Target, a four-helix bundle protein from Bacteroidota (possibly one domain of it): MSCIFYTSQIKRAADSVVLNIAEGSTGQTKPVFKQFLGYSLRSAIEVVSCLFIAKKRDYLKQDQFSQLYSDYEILVKMITTLRNSLN

Starting binder, a nanobody: EVQLVESGGGLVQPGGSLTLSCAASGFTISTYPVAWYRQAPGKKRELVAGIFPGDITFYMDSVKGRFTISRDNAKNSVYLQMNSLRAEDTAVYYCAALRITYGSYRYWGQGTLVTVSS

Structure prediction before any mutation:
Amino acid sequence: MSCIFYTSQIKRAADSVVLNIAEGSTGQTKPVFKQFLGYSLRSAIEVVSCLFIAKKRDYLKQDQFSQLYSDYEILVKMITTLRNSLN
Amino acid sequence: EVQLVESGGGLVQPGGSLTLSCAASGFTISTYPVAWYRQAPGKKRELVAGIFPGDITFYMDSVKGRFTISRDNAKNSVYLQMNSLRAEDTAVYYCAALRITYGSYRYWGQGTLVTVSS
Repeated sequence: MSCIFYTSQIKRAADSVVLNIAEGSTGQTKPVFKQFLGYSLRSAIEVVSCLFIAKKRDYLKQDQFSQLYSDYEILVKMITTLRNSLN
Repeated sequence: EVQLVESGGGLVQPGGSLTLSCAASGFTISTYPVAWYRQAPGKKRELVAGIFPGDITFYMDSVKGRFTISRDNAKNSVYLQMNSLRAEDTAVYYCAALRITYGSYRYWGQGTLVTVSS
């Protein structure tokens, strides 16, 4: 498995995070919006999994890993907070 | 050439108000999730509030009802209106646009200091 595969998978999953939020926010009921936020969370978890694997295989420097991981912790908290606010 | 510039911090008495701004250049801020963070001395950086595309906002429990986030697309800026300020709100405040690709989302700026003191 090459570094190019992990970088491509990370980019696709990251785009899905934003696209699911945008789609869920447009003319949807609260339960449907919550469902799309759930899809967004799964995409964020996929990114985190790829970051750990890429770090373990030395495709990412420690600084790159730490920054991306920290940003994704924040993003997950943002999405979770929004999702919970729709209860 | 992506930039976020925070401004509007200052010294205020308890119960006072401040408006922070986060001005973006090099990209259209309305298409990105934007978050406000703060870091008090000796503490880790914590999430405060944010706004998603479509003007969907959220707030952490510690600021809910006191802080309001908004966006002005004509000025390509996001604002944090802080009311009923308390001593525990004292911190350096940062804004961030979440692009979440390999290091492409890096602008935290210098932050803007908010001091709440009687």

The site is a helical face where the target's hydrophobic Ile21, Leu75, Met78, Ile79 and Leu82 lie near its polar Gln67, Asp71 and Lys77. Numbering is sequential along each chain, rather than by an antibody scheme. All structures and changes in binding here are computed, not measured. Each candidate alters the incumbent, the best binder so far.

## Candidate 1

What does Tyr105→Ser do in CDR3?

Prediction: The swap is tolerated, leaving the incumbent in place. Tyrosine only grazes target Asp71, and serine makes no lasting contact. Elsewhere, binder Arg106 gains a hydrogen bond to target Ser70, while binder Leu98 loses target Leu75.

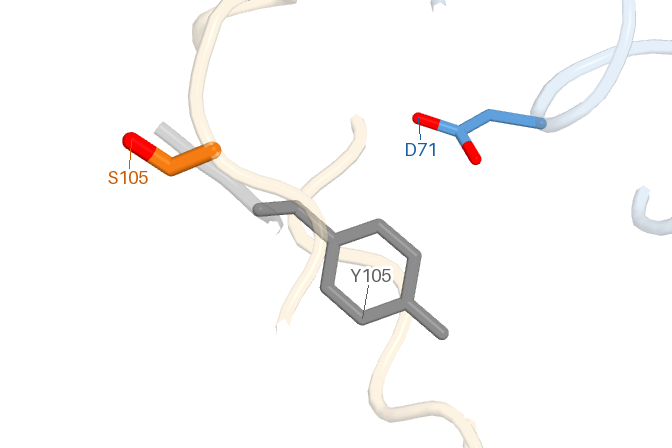
Tyr105→Ser near target Asp71, with the old side chain gray, the new one orange and target residues blue. In every panel, a dashed line is a polar contact in that particular model; the text follows the consensus of the predictions, so the two can differ.

## Candidate 2

How does Thr57→Val fare in CDR2?

Prediction: It is tolerated but not kept. Both similarly sized residues merely brush target Leu82, so the hydroxyl seems unimportant.

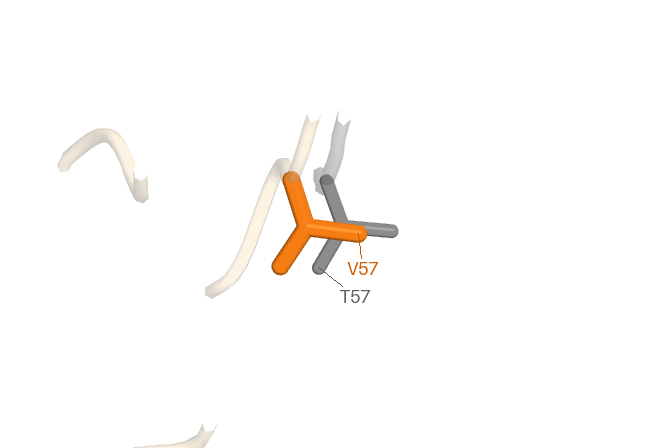
Thr57→Val, with no target residue close enough to draw.

## Candidate 3

What follows from Phe52→Leu in CDR2?

Prediction: This swap is damaging. Phenylalanine nestles among target Ile21, Met78, Ile79 and Leu82, whereas the variant cannot be placed reliably. Leucine may be too small to fill this hydrophobic patch.

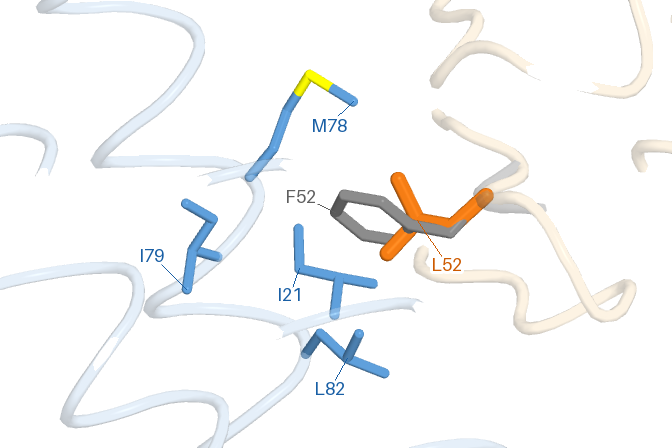
Phe52→Leu overlaid on the earlier pose, with target Ile21, Met78, Ile79 and Leu82.

## Candidate 4

What about Leu98→Gly in CDR3?

Prediction: The change is damaging. Leucine rests against target Leu75 and Met78; with glycine, no convincing complex emerges. Removing the side chain probably leaves a gap and loosens the loop.

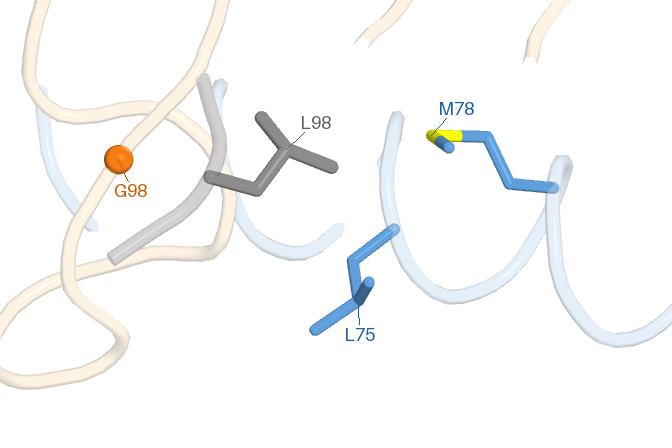
Leu98→Gly overlaid on the earlier pose, with target Leu75 and Met78.

## Candidate 5

How does Phe52→Ile compare with the incumbent?

Prediction: Isoleucine is damaging, and the binding geometry becomes uncertain. Hydrophobicity alone appears insufficient: a branched chain may not reproduce the flat ring's fit against target Ile21 and Met78.

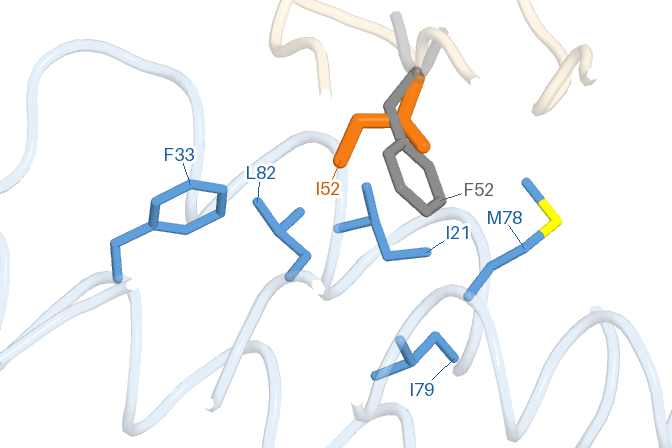
Phe52→Ile among target Ile21, Phe33, Met78, Ile79 and Leu82.

## Candidate 6

What does Phe52→Gln/Tyr59→Leu do in CDR2?

Prediction: Together they are damaging, with no dependable placement. Tyr59 only skims target Thr81, so polar glutamine in the hydrophobic patch is the likelier cause, though neither swap is isolated.

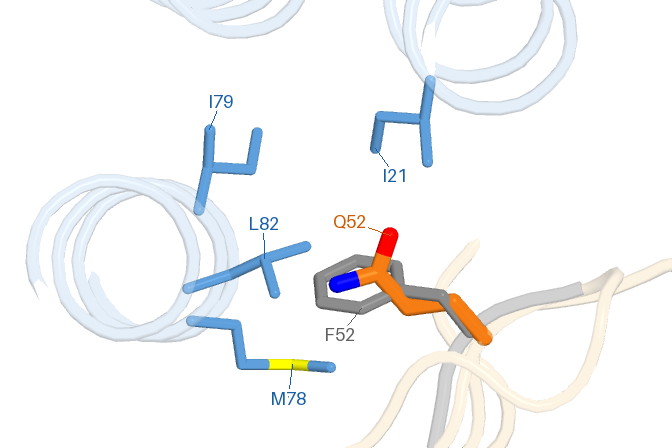
Phe52→Gln overlaid on the earlier pose, with target Ile21, Met78, Ile79 and Leu82.

## Candidate 7

What happens with Tyr102→Leu in CDR3?

Prediction: Leucine is tolerated, and the incumbent stays. Tyrosine meets target Lys11, Leu60 and Leu68; leucine keeps Leu60 and reaches target Thr7 and Ile10. One set of contacts apparently substitutes for another.

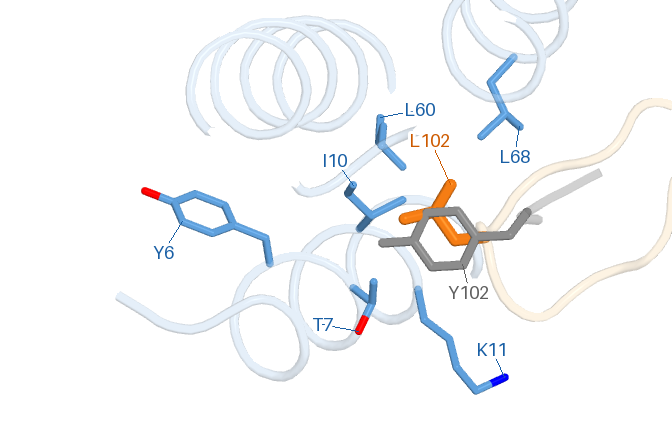
Tyr102→Leu near target Thr7, Ile10, Lys11, Leu60 and Leu68.

## Candidate 8

How does Pro33→Phe fare in CDR1?

Prediction: It is tolerated, without displacing the incumbent. Proline hardly reaches target Met78, while phenylalanine lies against it and target Ile21 and Leu75. Losses may offset this, including the backbone hydrogen bond from binder Ile100 to target Tyr72.

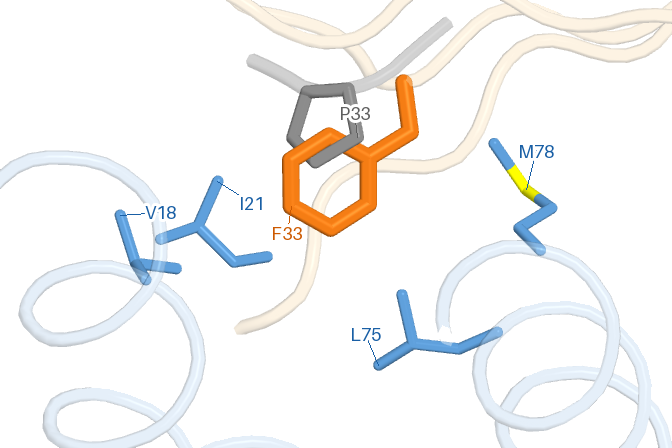
Pro33→Phe beside target Val18, Ile21, Leu75 and Met78.

## Candidate 9

What is the effect of Leu98→Phe?

Prediction: The swap is damaging. No trustworthy arrangement replaces leucine's fit against target Leu75 and Met78. Since glycine also fares poorly, this position seems to need a medium-sized side chain.

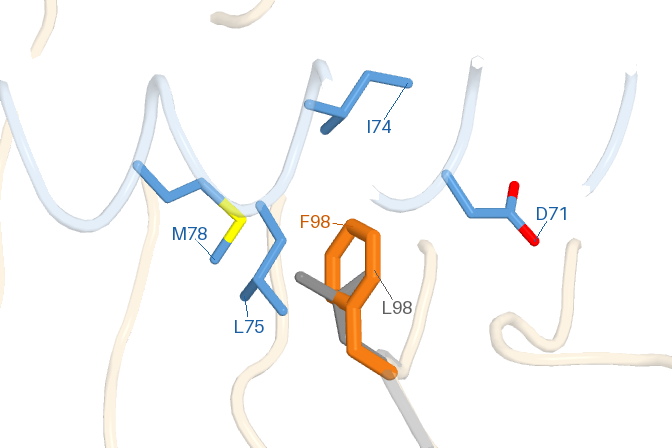
Leu98→Phe beside target Asp71, Ile74, Leu75 and Met78.

## Candidate 10

What comes of Tyr102→Trp/Arg106→Leu in CDR3?

Prediction: The pair is tolerated but not adopted. Tryptophan keeps target Lys11 and exchanges Leu60 and Leu68 for Thr7, while binder position 106 moves from target Gln67 to Asp71. The whole binder shifts, apparently trading contacts without net benefit.

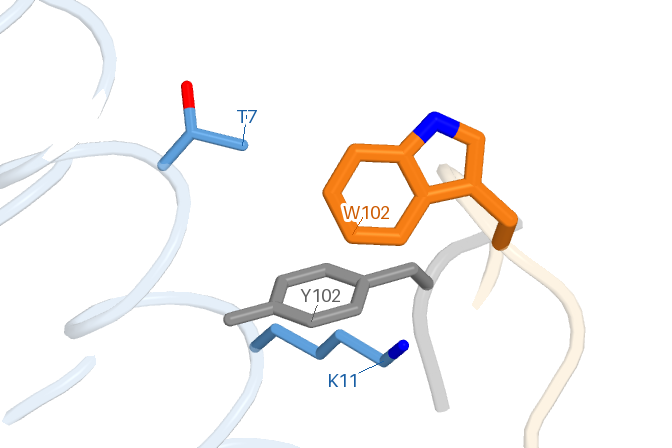
Tyr102→Trp near target Thr7 and Lys11, with the old binder overlaid on the new pose.

## Candidate 11

What does Pro33→Lys do?

Prediction: Lysine is damaging. Proline sits at the edge of target Met78, and the variant finds no credible docking. Because bulky phenylalanine is accepted, positive charge beside this hydrophobic surface is a likelier problem than size.

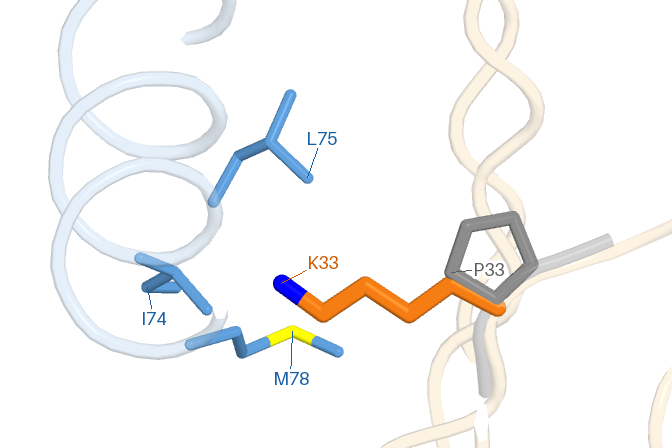
Pro33→Lys overlaid on the earlier pose, with target Ile74, Leu75 and Met78.

## Candidate 12

How does Phe52→Tyr/Phe58→Gln fare in CDR2?

Prediction: The combination is damaging and leaves the complex poorly defined. Both original rings cover target Met78, with Phe58 also meeting target Thr81. Added polarity probably suits this surface badly, but either swap could be responsible.

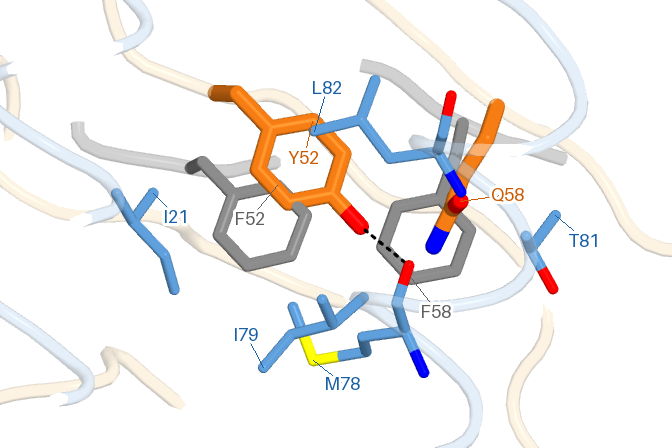
Phe52→Tyr/Phe58→Gln with target Ile21, Met78, Ile79, Thr81 and Leu82.

## Candidate 13

What about Ile100→Thr in CDR3?

Prediction: Threonine is tolerated, though not retained. Isoleucine contacts target Tyr72 and Leu75 and makes a backbone hydrogen bond to Tyr72; threonine meets target Val18 instead. The contacts do not explain why this costs so little.

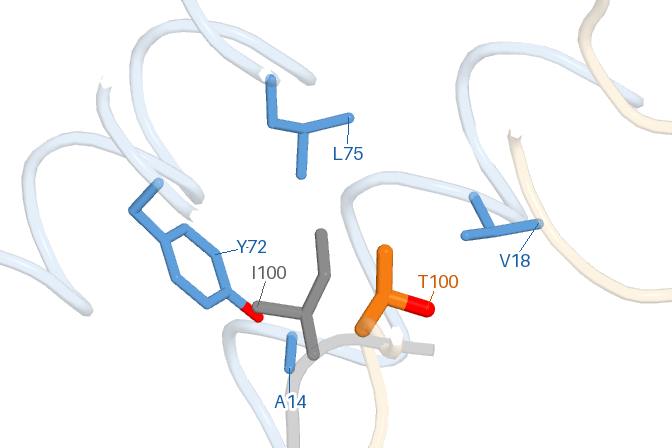
Ile100→Thr near target Ala14, Val18, Tyr72 and Leu75.

## Candidate 14

What follows from Pro33→Asp/Arg106→Ser?

Prediction: The pair is advantageous and gives a new incumbent. Asp33 settles against target Met78, which proline only grazes. Where arginine leans on target Gln67, Ser106 hydrogen-bonds to target Asp71. Binder Leu98 exchanges target Met78 for Asp71, binder Trp108 gains target Ile74, and binder Ile100 loses its backbone bond to target Tyr72.

A short hydroxyl side chain suits a carboxylate partner and may let CDR3 sit closer, but neither swap can be credited alone.

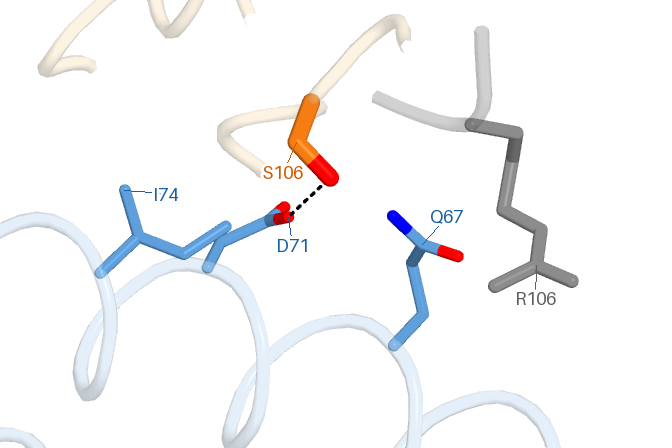
Arg106→Ser near target Gln67, Asp71 and Ile74, with the old binder overlaid on the new pose.

## Candidate 15

What does Tyr105→Ser do in this incumbent?

Prediction: Here it is advantageous, and it is carried forward. Tyrosine lightly touches target Gln67 and Asp71, serine only brushes Asp71, and binder Tyr102 loses target Ile10. These contacts do not explain the gain. The same swap is neutral in Candidate 1, so its value appears to depend on binder Asp33, Ser106 or both.

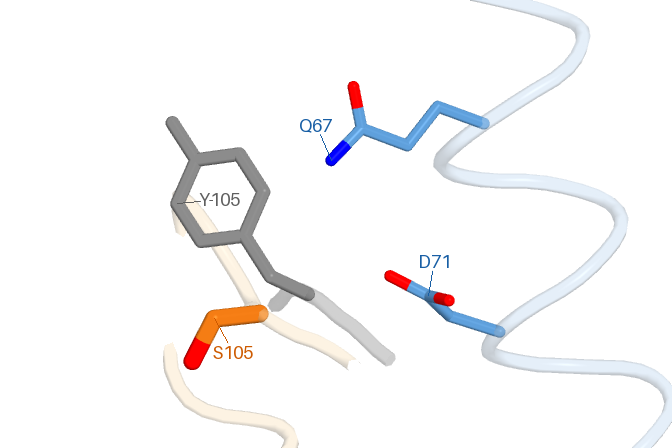
Tyr105→Ser beside target Gln67 and Asp71.

## Candidate 16

How does Tyr102→Phe fare?

Prediction: The swap is tolerated, and the incumbent stands. Tyrosine contacts target Lys11; phenylalanine adds target Thr7 and Ile10. Extra packing here seems to count for little.

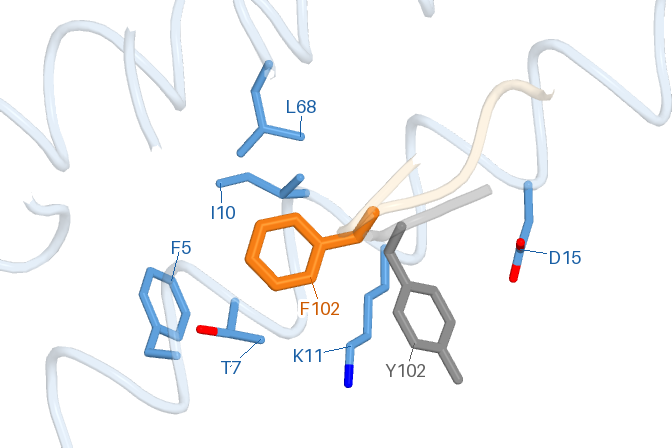
Tyr102→Phe with target residues including Thr7, Ile10 and Lys11.

## Candidate 17

What is the effect of Tyr102→Glu?

Prediction: Glutamate is advantageous and joins the incumbent. It gives up tyrosine's contact with target Lys11 and finds no stable partner, while binder framework residue Leu47 regains contact with target Met78. Longer-range attraction to Lys11 or easier solvation might help, but the contacts establish neither.

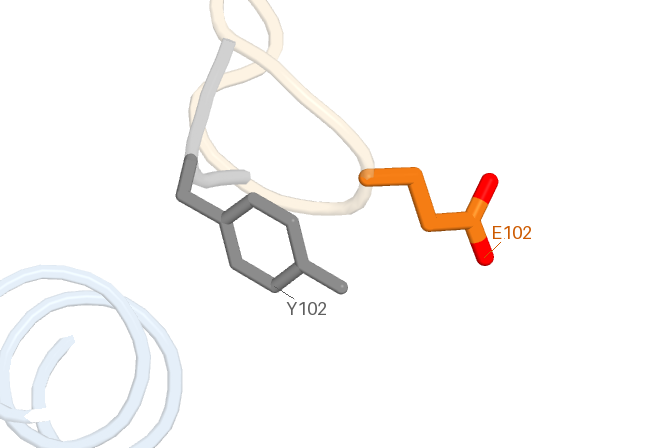
Tyr102→Glu, with the old binder overlaid on the new pose and no target residue close enough to draw.

## Candidate 18

What happens with Gly50→Trp in CDR2?

Prediction: This swap is severely damaging. Glycine lies just within reach of target Met78, and the variant has no reliable bound arrangement. The large indole probably crowds the center of the interface.

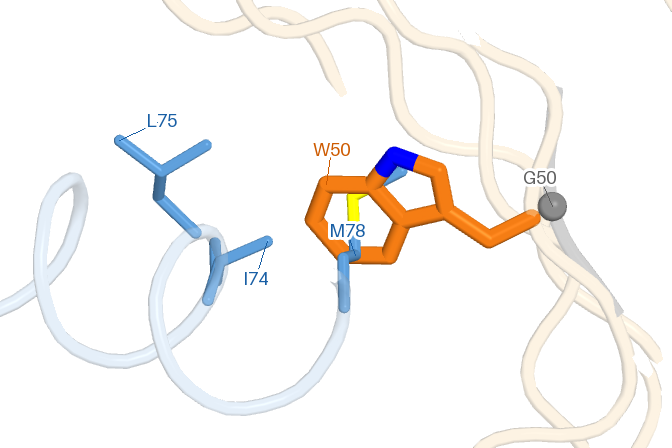
Gly50→Trp overlaid on the earlier pose, with target Ile74, Leu75 and Met78.

## The resulting design

The best design carries Pro33→Asp/Tyr102→Glu/Tyr105→Ser/Arg106→Ser: EVQLVESGGGLVQPGGSLTLSCAASGFTISTYDVAWYRQAPGKKRELVAGIFPGDITFYMDSVKGRFTISRDNAKNSVYLQMNSLRAEDTAVYYCAALRITEGSSSYWGQGTLVTVSS

It is predicted to bind far better than the start, with moderate confidence in the modelled interface.

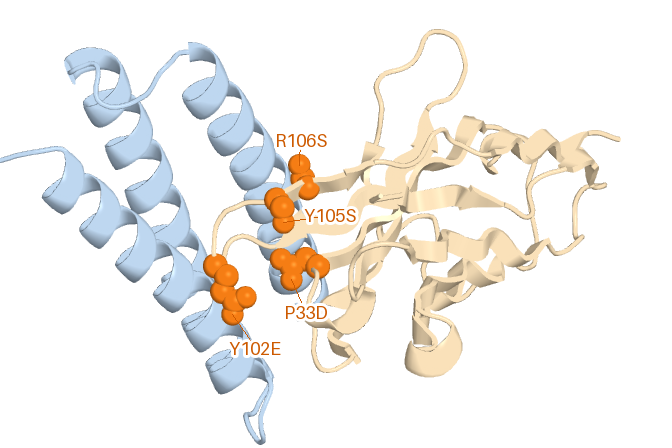
The final complex, with the target pale blue, the binder pale orange and changed side chains as orange spheres.

## What this target wants

The predictions favor hydrophobic cover around target Met78 and Leu82, supplied by binder Ala35, Leu47, Phe52, Ile56 and Phe58. Phenylalanine is preferred at binder position 52, and medium-sized leucine at 98, against target Ile74 and Leu75. Binder Ile100 extends the packing toward target Val18 and Tyr72, although threonine is tolerated in the starting design.

Near target Gln67 and Asp71, they favor small polar side chains. Binder Ser104 and Ser106 supply hydrogen bonds in the final model, and Ser105 helps once Asp33 and Ser106 are present. Binder position 102 accepts varied residues but does best with glutamate.

They argue against replacing the binder's Phe52, shrinking or enlarging Leu98, putting lysine at 33 and, above all, putting bulky tryptophan at 50.